Our starting design is a 117-residue nanobody modelled against YhbY, a ribosome assembly RNA-binding protein from Legionellales.

Target sequence: MNKEQLLQLKKNAHHLKPVILIGQKGLSDAVMNETDVALNAHECIKVKVSGCERDERPMIINTLCESLNATLIDTIGHIAVIYRKNDKKSR

Starting nanobody: EVQLVESGGGLVQTGGSLRLSCTASGSLLSFDSLGWYRQVPGTQYELVAGIFRSGRTIYEDSVKGRFTISRDNAKNTLYLQMNSLKPEDTGMYYCAGLRIGPLRLSWGQGTQVTVSS

In silico complex, binder last:
Amino acid sequence: MNKEQLLQLKKNAHHLKPVILIGQKGLSDAVMNETDVALNAHECIKVKVSGCERDERPMIINTLCESLNATLIDTIGHIAVIYRKNDKKSR
Amino acid sequence: EVQLVESGGGLVQTGGSLRLSCTASGSLLSFDSLGWYRQVPGTQYELVAGIFRSGRTIYEDSVKGRFTISRDNAKNTLYLQMNSLKPEDTGMYYCAGLRIGPLRLSWGQGTQVTVSS
Repeated sequence: MNKEQLLQLKKNAHHLKPVILIGQKGLSDAVMNETDVALNAHECIKVKVSGCERDERPMIINTLCESLNATLIDTIGHIAVIYRKNDKKSR
Repeated sequence: EVQLVESGGGLVQTGGSLRLSCTASGSLLSFDSLGWYRQVPGTQYELVAGIFRSGRTIYEDSVKGRFTISRDNAKNTLYLQMNSLKPEDTGMYYCAGLRIGPLRLSWGQGTQVTVSS
């Protein structure tokens, strides 16, 4: 992803509502499926990460993105904006 | 419970190098990801580098090109090669292992890195 694509995704992201909530149970099968469906439908989504300390969130967020094959676009407090292109949907 | 123990810290001059090691009491593959955090006391912990189960890596911008995270799964050891060290790299360095279902972050006790000007 180039810088122009990243900047456009960041610009659009502030209008999004959180779609997926990650709590202390982490990335259960149900949460994984829900997030995968959301990424396929919307490509760019907000994920709220709770049940952890502030200093712990960066490692958690990056690990979630790796597990979901998604790109981390931005973080704002407890909120991670993640992106995964869906080739069928994007054209 | 897998224990993590750091070593390899010390005093080094600006421009020098250090290699940090983190030995696990069990398999590193029990974690979904591994990483190195650092802290100057009284400040927040900063994720310096991470390595995922896939072998992909991430780095904090200020260390890219200078630091390299790696692992030896056979030795259950995580490494951080730190080159071109700067006084700003001074801090306590912690090895961390993460499982994401349920969320659990394991920390070592830390190893001090001091970079003199």

Every structure and verdict on binding here is a prediction, untested by experiment. Residues are numbered sequentially along each chain, with no antibody numbering scheme.

The nanobody lies across a target helix. Its Tyr37, Leu47, Ala96, Leu98 and Leu105 gather around the target's Met59, and its Ser33 hydrogen-bonds to the target's Thr63. CDR2 meets Asn62 and Glu66 farther along that helix, while CDR3 makes backbone hydrogen bonds with a target loop at Gln24 and Leu27.

Begin in CDR2, where Arg56 lies against the target's Glu66 and forms a salt bridge with it. How would you characterise the impact of R56M on the bound state? The modelled bound state is destabilised, so the starting design remains our baseline. Methionine still touches Glu66 but cannot pair with its charge, which probably explains the loss. Contacts also shift elsewhere: the binder's Gly101 and Trp107 gain hydrogen bonds, while its Leu103 loses the one to the target's Gln24.

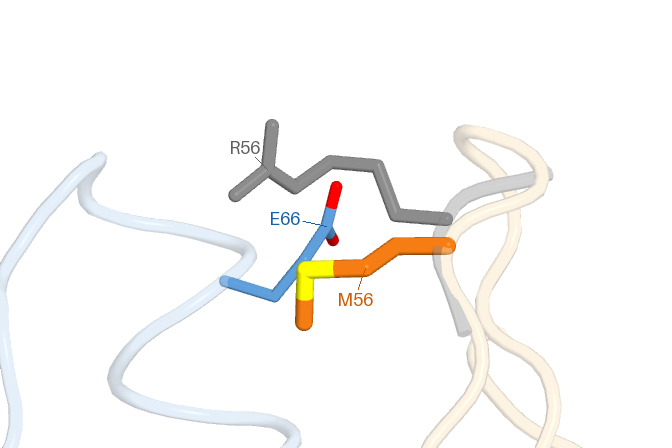
R56M beside the target's Glu66, with the old side chain gray, the new one orange and target residues blue. Only one of the repeated predictions is pictured each time, with dashes for its possible hydrogen bonds; the text counts only contacts that most of the models share.

Gly97 in CDR3 only grazes the target's Met59. Does the G97A mutant retain less affinity than the baseline? No, it is predicted to hold more, and it becomes the new baseline. Alanine makes just as little contact, so contacts do not explain the gain. Perhaps replacing a flexible glycine steadies the base of the loop.

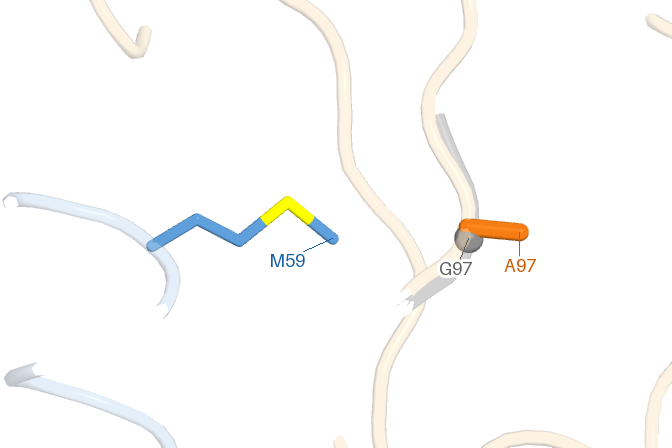
G97A beside the target's Met59.

The binder's Phe52 rests on the target's Asn62, Thr63 and Glu66, and its Ala96 on the target's Met59. How does F52W with A96S look for binding? Very poor; predicted binding deteriorates sharply. Tryptophan keeps the same partners, while serine scarcely reaches Met59. The larger ring may fit badly, or a hydroxyl may be unwelcome beside methionine, but we cannot separate the two effects.

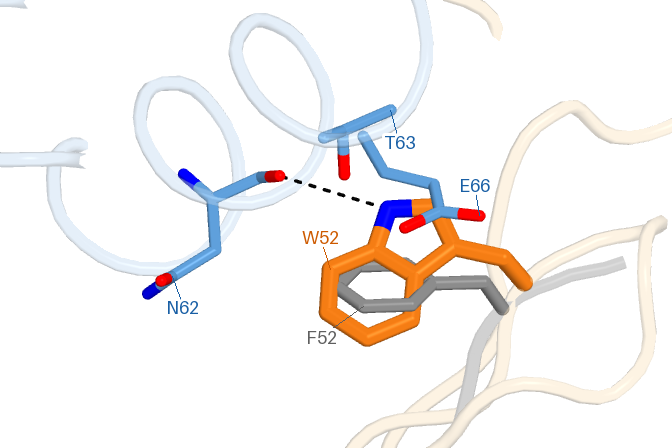
F52W with the target's Asn62, Thr63 and Glu66.

Return to the binder's Ala97, at the fringe of the target's Met59. What does A97D do to the bound state? It is greatly destabilised in the prediction, and the nanobody can no longer be placed reliably. With no contacts to trust, we can only infer that a charge is hard to accommodate at the base of CDR3.

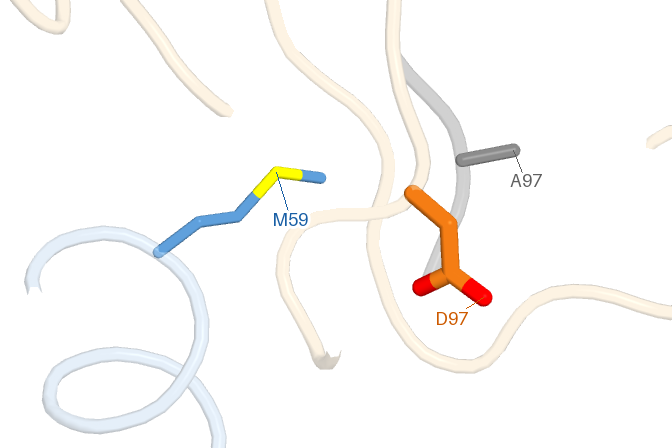
A97D laid onto the earlier design's pose, beside the target's Met59.

Now pair R56L with A96S, replacing the binder's salt bridge partner for the target's Glu66 and its alanine against Met59. Does this mutant retain less affinity? Yes, its computed affinity is lower. Both new side chains hardly reach those target residues. Losing the polar link to Glu66 would echo R56M, although the serine may share the blame.

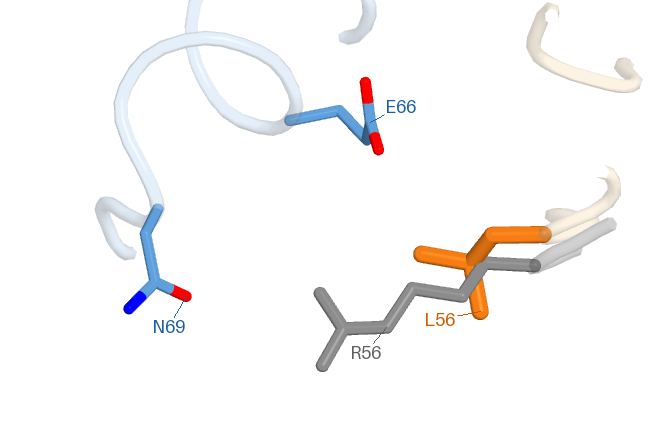
R56L with the target's Glu66 and Asn69.

Leu34 in CDR1 and Ala97 in CDR3 each just brush the target's Met59. How does L34E with A97V look for binding? Unremarkable, with predicted binding about the same, so neither is kept. Both positions remain marginal contacts, and the binder's Ala96 loses its contact with Met59. These side chains probably point mostly away from the target, though opposing effects could also cancel.

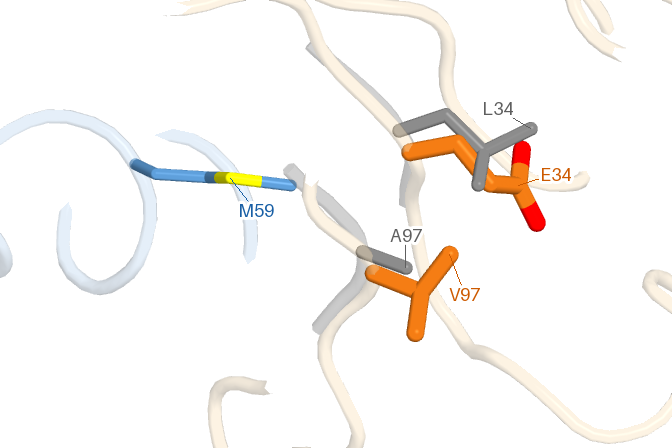
L34E and A97V with the target's Met59.

The binder's Ala96 sets its methyl group against the target's Met59. How would you describe the effect of A96Y on the bound state? The modelled complex is strongly destabilised. Tyrosine still meets Met59, but the binder's Leu47 leaves the target's Pro58, and its Pro102 leaves the target's Lys25. A large ring in a space suited to alanine probably pushes the surfaces out of alignment.

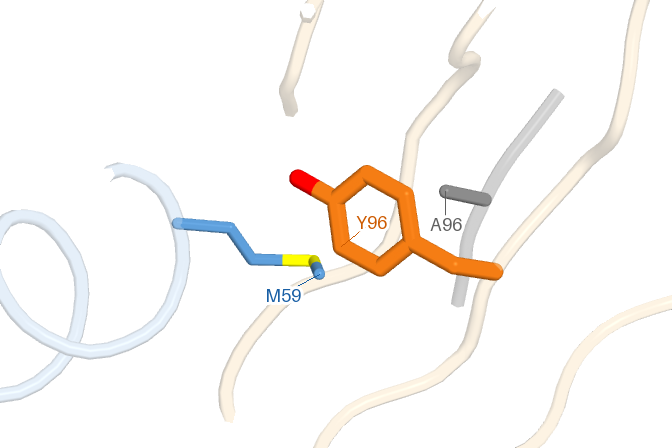
A96Y beside the target's Met59.

In CDR3, Gly101 skims the target's Lys25 and Leu27, while Leu105 lies against the target's Glu56 and Met59. Does a mutant with G101V and L105F retain less affinity? No, it holds more in the prediction, and both changes join G97A in the baseline. Valine settles against the target's Leu27 and Ser28, and phenylalanine keeps leucine's partners. The binder's Trp107 now reaches Glu56, although its Tyr45 loses a backbone hydrogen bond to the target's Asp55. Burying more nonpolar surface is a plausible reason, but neither change can take the credit alone.

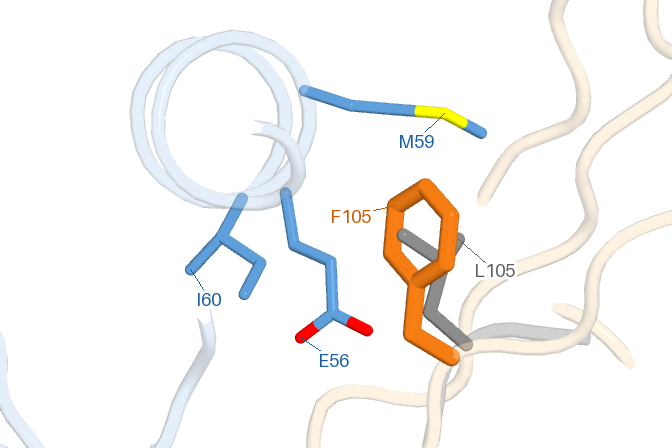
L105F with the target's Glu56, Met59 and Ile60.

Ser33 in CDR1 touches the target's Thr63 and hydrogen-bonds to it. How does S33Y look for binding? Very poor; computed binding falls steeply. Tyrosine gives up Thr63 for the target's Met59. The binder's Tyr37 loses its hydrogen bonds to the target backbone, and its Leu47 parts from the target's Pro58. New contacts from the binder's Phe105 and Trp107 do not compensate, suggesting that the ring is too bulky for this close approach.

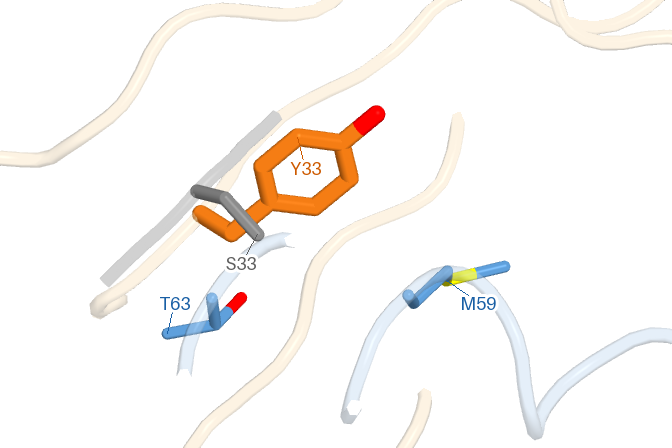
S33Y with the target's Met59 and Thr63.

Leu98 in CDR3 nestles among the target's Met59, Ile60 and Thr63. What is the impact of L98T on the bound state? It is predicted to be destabilised. Threonine keeps Met59 and Thr63 but misses Ile60, and the binder's Pro102 and Leu103 lose their holds on the target's Lys25 and Gln24, respectively. A polar side chain that branches near the backbone may disturb how CDR3 lies along the target loop.

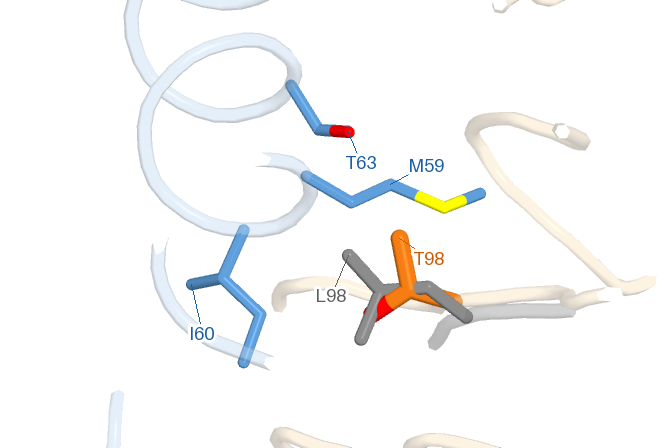
L98T with the target's Met59, Ile60 and Thr63.

Consider again the binder's Ser33, hydrogen-bonded to the target's Thr63. Does S33T retain less affinity than the baseline? No, its predicted affinity is about the same, and serine stays. Threonine preserves the bond and adds contact with the target's Met59, while the binder's Ile100 reaches the target's Leu64. Set beside tyrosine, this suggests that a small side chain with a hydroxyl suits the position.

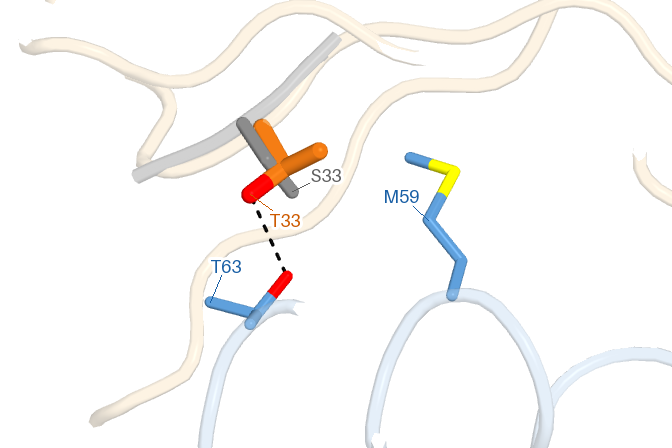
S33T with the target's Met59 and Thr63.

The binder's Leu98 contacts the target's Met59, Ile60 and Thr63, and its Phe105 covers Glu56 and Met59 on the same helix. How does L98Y with F105I look? Very poor; modelled binding deteriorates greatly. Tyrosine loses Thr63, and isoleucine trades Met59 for Ile60. Despite gains elsewhere, the binder's Tyr37 and Leu47 come away from the target's Met59 and Pro58, respectively. The fit around Met59 seems disrupted, through either change or both.

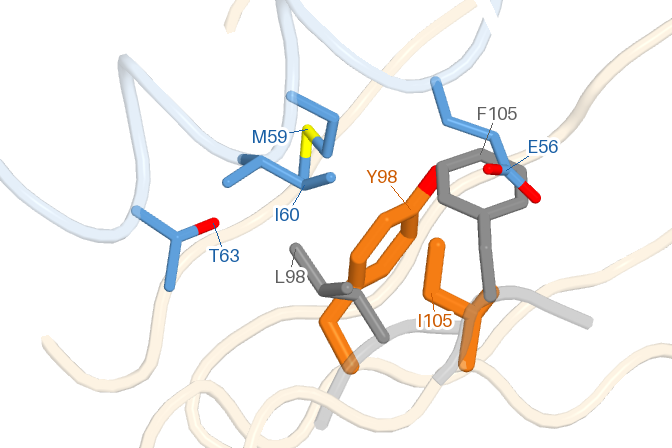
L98Y and F105I with the target's Glu56, Met59, Ile60 and Thr63.

L98G removes altogether the binder side chain lying on the target's Met59, Ile60 and Thr63. How would you characterise its impact? The predicted stability of the bound state is essentially unaltered, and the baseline keeps leucine. Glycine only grazes Met59, but the binder's Tyr37, Ile100 and Leu103 gain contacts with the target's Glu56, Leu64 and Gly51, respectively. These may compensate. Lost leucine contacts alone therefore seem insufficient to explain the threonine result.

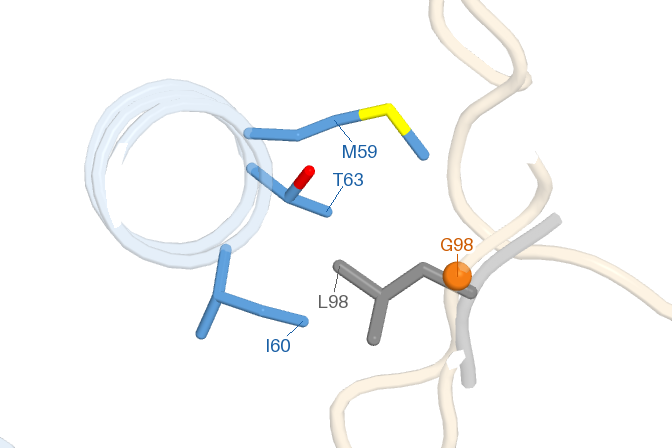
L98G with the target's Met59, Ile60 and Thr63.

Ser54 in CDR2 hydrogen-bonds to the target's Glu66. Does the S54N mutant retain less affinity? No, it is expected to retain about the same, and the baseline stands. Asparagine also bonds to Glu66, so its amide apparently serves as well as a hydroxyl in donating to the carboxylate.

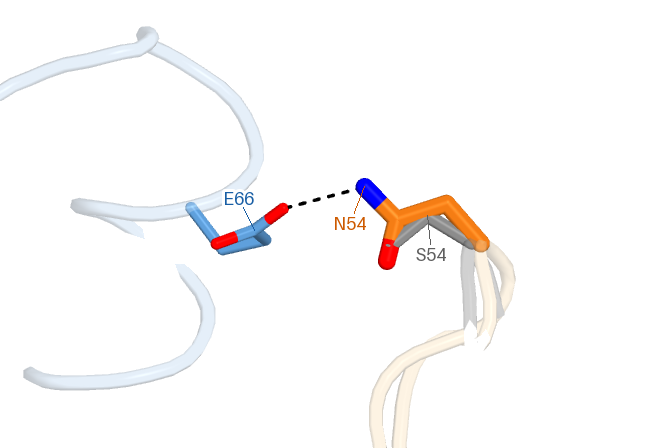
S54N beside the target's Glu66.

Nearby, the binder's Arg56 makes its salt bridge with the target's Glu66. How does R56H look for binding? Unremarkable, with computed binding essentially unchanged, so arginine stays. Histidine lies against Glu66 and hydrogen-bonds to it. Together with the methionine and leucine mutants, this suggests that a polar partner matters here, while a full positive charge may be optional.

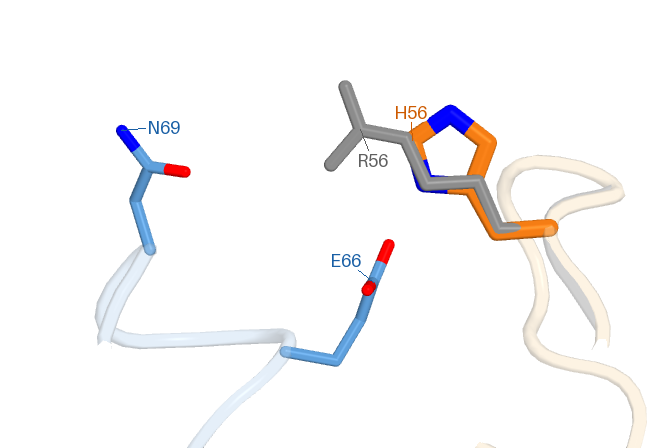
R56H with the target's Glu66 and Asn69.

Asp32 in CDR1 makes only glancing contact with the target's Thr63. What does D32T do to the bound state? Its modelled stability is about the same, and the change is not kept. Threonine sits more snugly against Thr63, and the binder's Ile100 reaches the target's Leu64. Extra contact at this edge apparently counts for little.

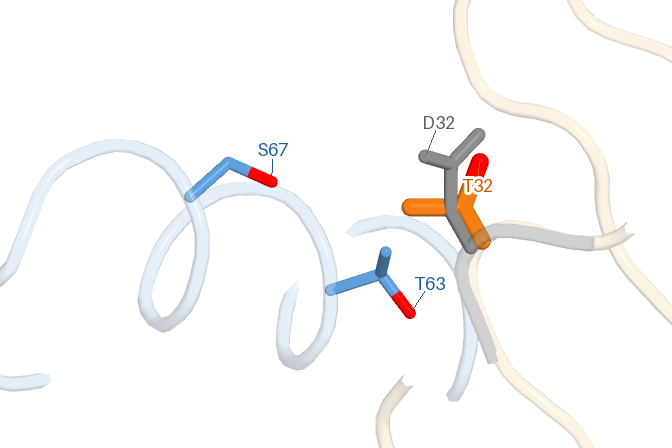
D32T with the target's Thr63 and Ser67.

The binder's Gly35 brushes the target's Met59, while its Phe52 spans the target's Asn62, Thr63 and Glu66. Does G35K with F52S retain less affinity? Yes, far less in the prediction, which yields no dependable arrangement of the complex. Lysine may force bulk and charge into a tight space, and serine removes a broad aromatic surface. Either could be responsible.

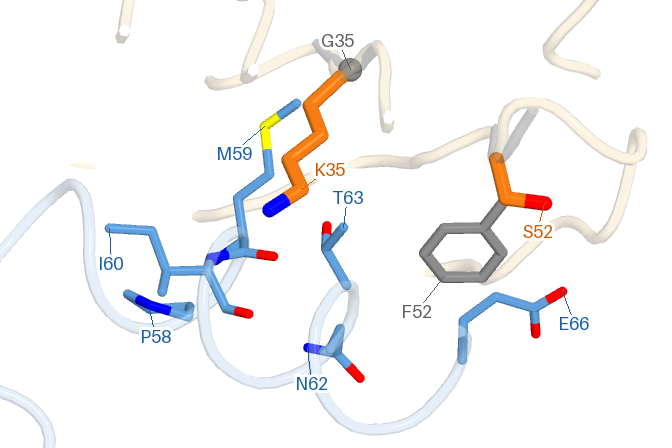
F52S and G35K laid onto the earlier design's pose, with the target's Pro58, Met59, Ile60, Asn62, Thr63 and Glu66.

Take the same Gly35, near the target's Met59, together with the binder's Ile100, which touches the target's Leu27 and Thr63 and shares a backbone hydrogen bond with Leu27. How does G35L with I100A look? Very poor; predicted binding drops a long way. Leucine presses against Met59, and alanine keeps the Leu27 interactions but loses Thr63. The binder's Ser33 and Leu47 also lose close packing with the target's Thr63 and Pro58. Crowding by leucine, a gap left by isoleucine, or both could explain it.

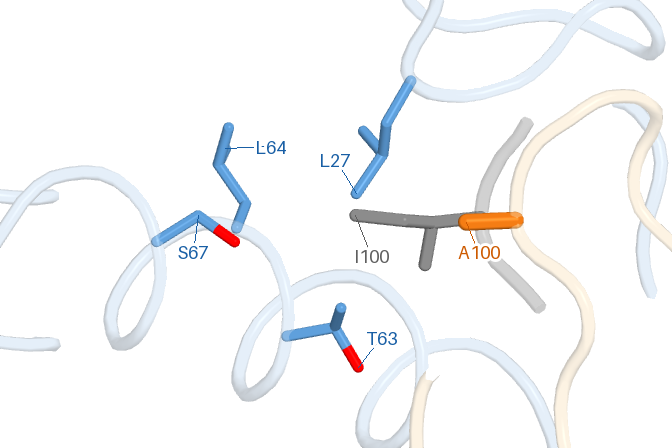
I100A with the target's Leu27, Thr63, Leu64 and Ser67.

The best design overall carries G97A, G101V and L105F, and its predicted binding is far better than that of the start.

Final sequence: EVQLVESGGGLVQTGGSLRLSCTASGSLLSFDSLGWYRQVPGTQYELVAGIFRSGRTIYEDSVKGRFTISRDNAKNTLYLQMNSLKPEDTGMYYCAALRIVPLRFSWGQGTQVTVSS

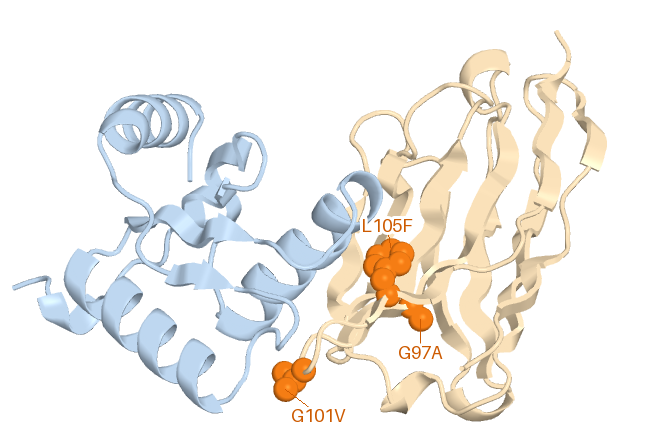
The final complex, with the target pale blue, the binder pale orange and the side chains that differ from the start as orange spheres.

So what does this target want from a binder? The predictions favor a close, largely nonpolar enclosure for its Met59, supplied by the binder's Tyr37, Leu47, Ala96, Leu98 and Phe105, with alanine alongside at 97. Along the target loop from Gln24 to Ser28, they favor backbone hydrogen bonds from the binder's Ile100 and Leu103, plus valine at 101, whose benefit is seen only together with Phe105. The target's Thr63 suits serine or threonine at binder position 33, with Phe52 nearby, and its Glu66 suits hydrogen-bond donors: serine or asparagine at binder position 54, and arginine or histidine at 56.

The predictions disfavor tyrosine at binder positions 33 and 96, aspartate at 97, nonpolar side chains at 56, and threonine at 98, although glycine is tolerated there. Enlarging Gly35 or replacing Phe52 also looks risky, on the evidence of paired changes only. Above all, they favor preserving the fit against the helix, since every mutant seen to part the binder's Leu47 from the target's Pro58 fares far worse.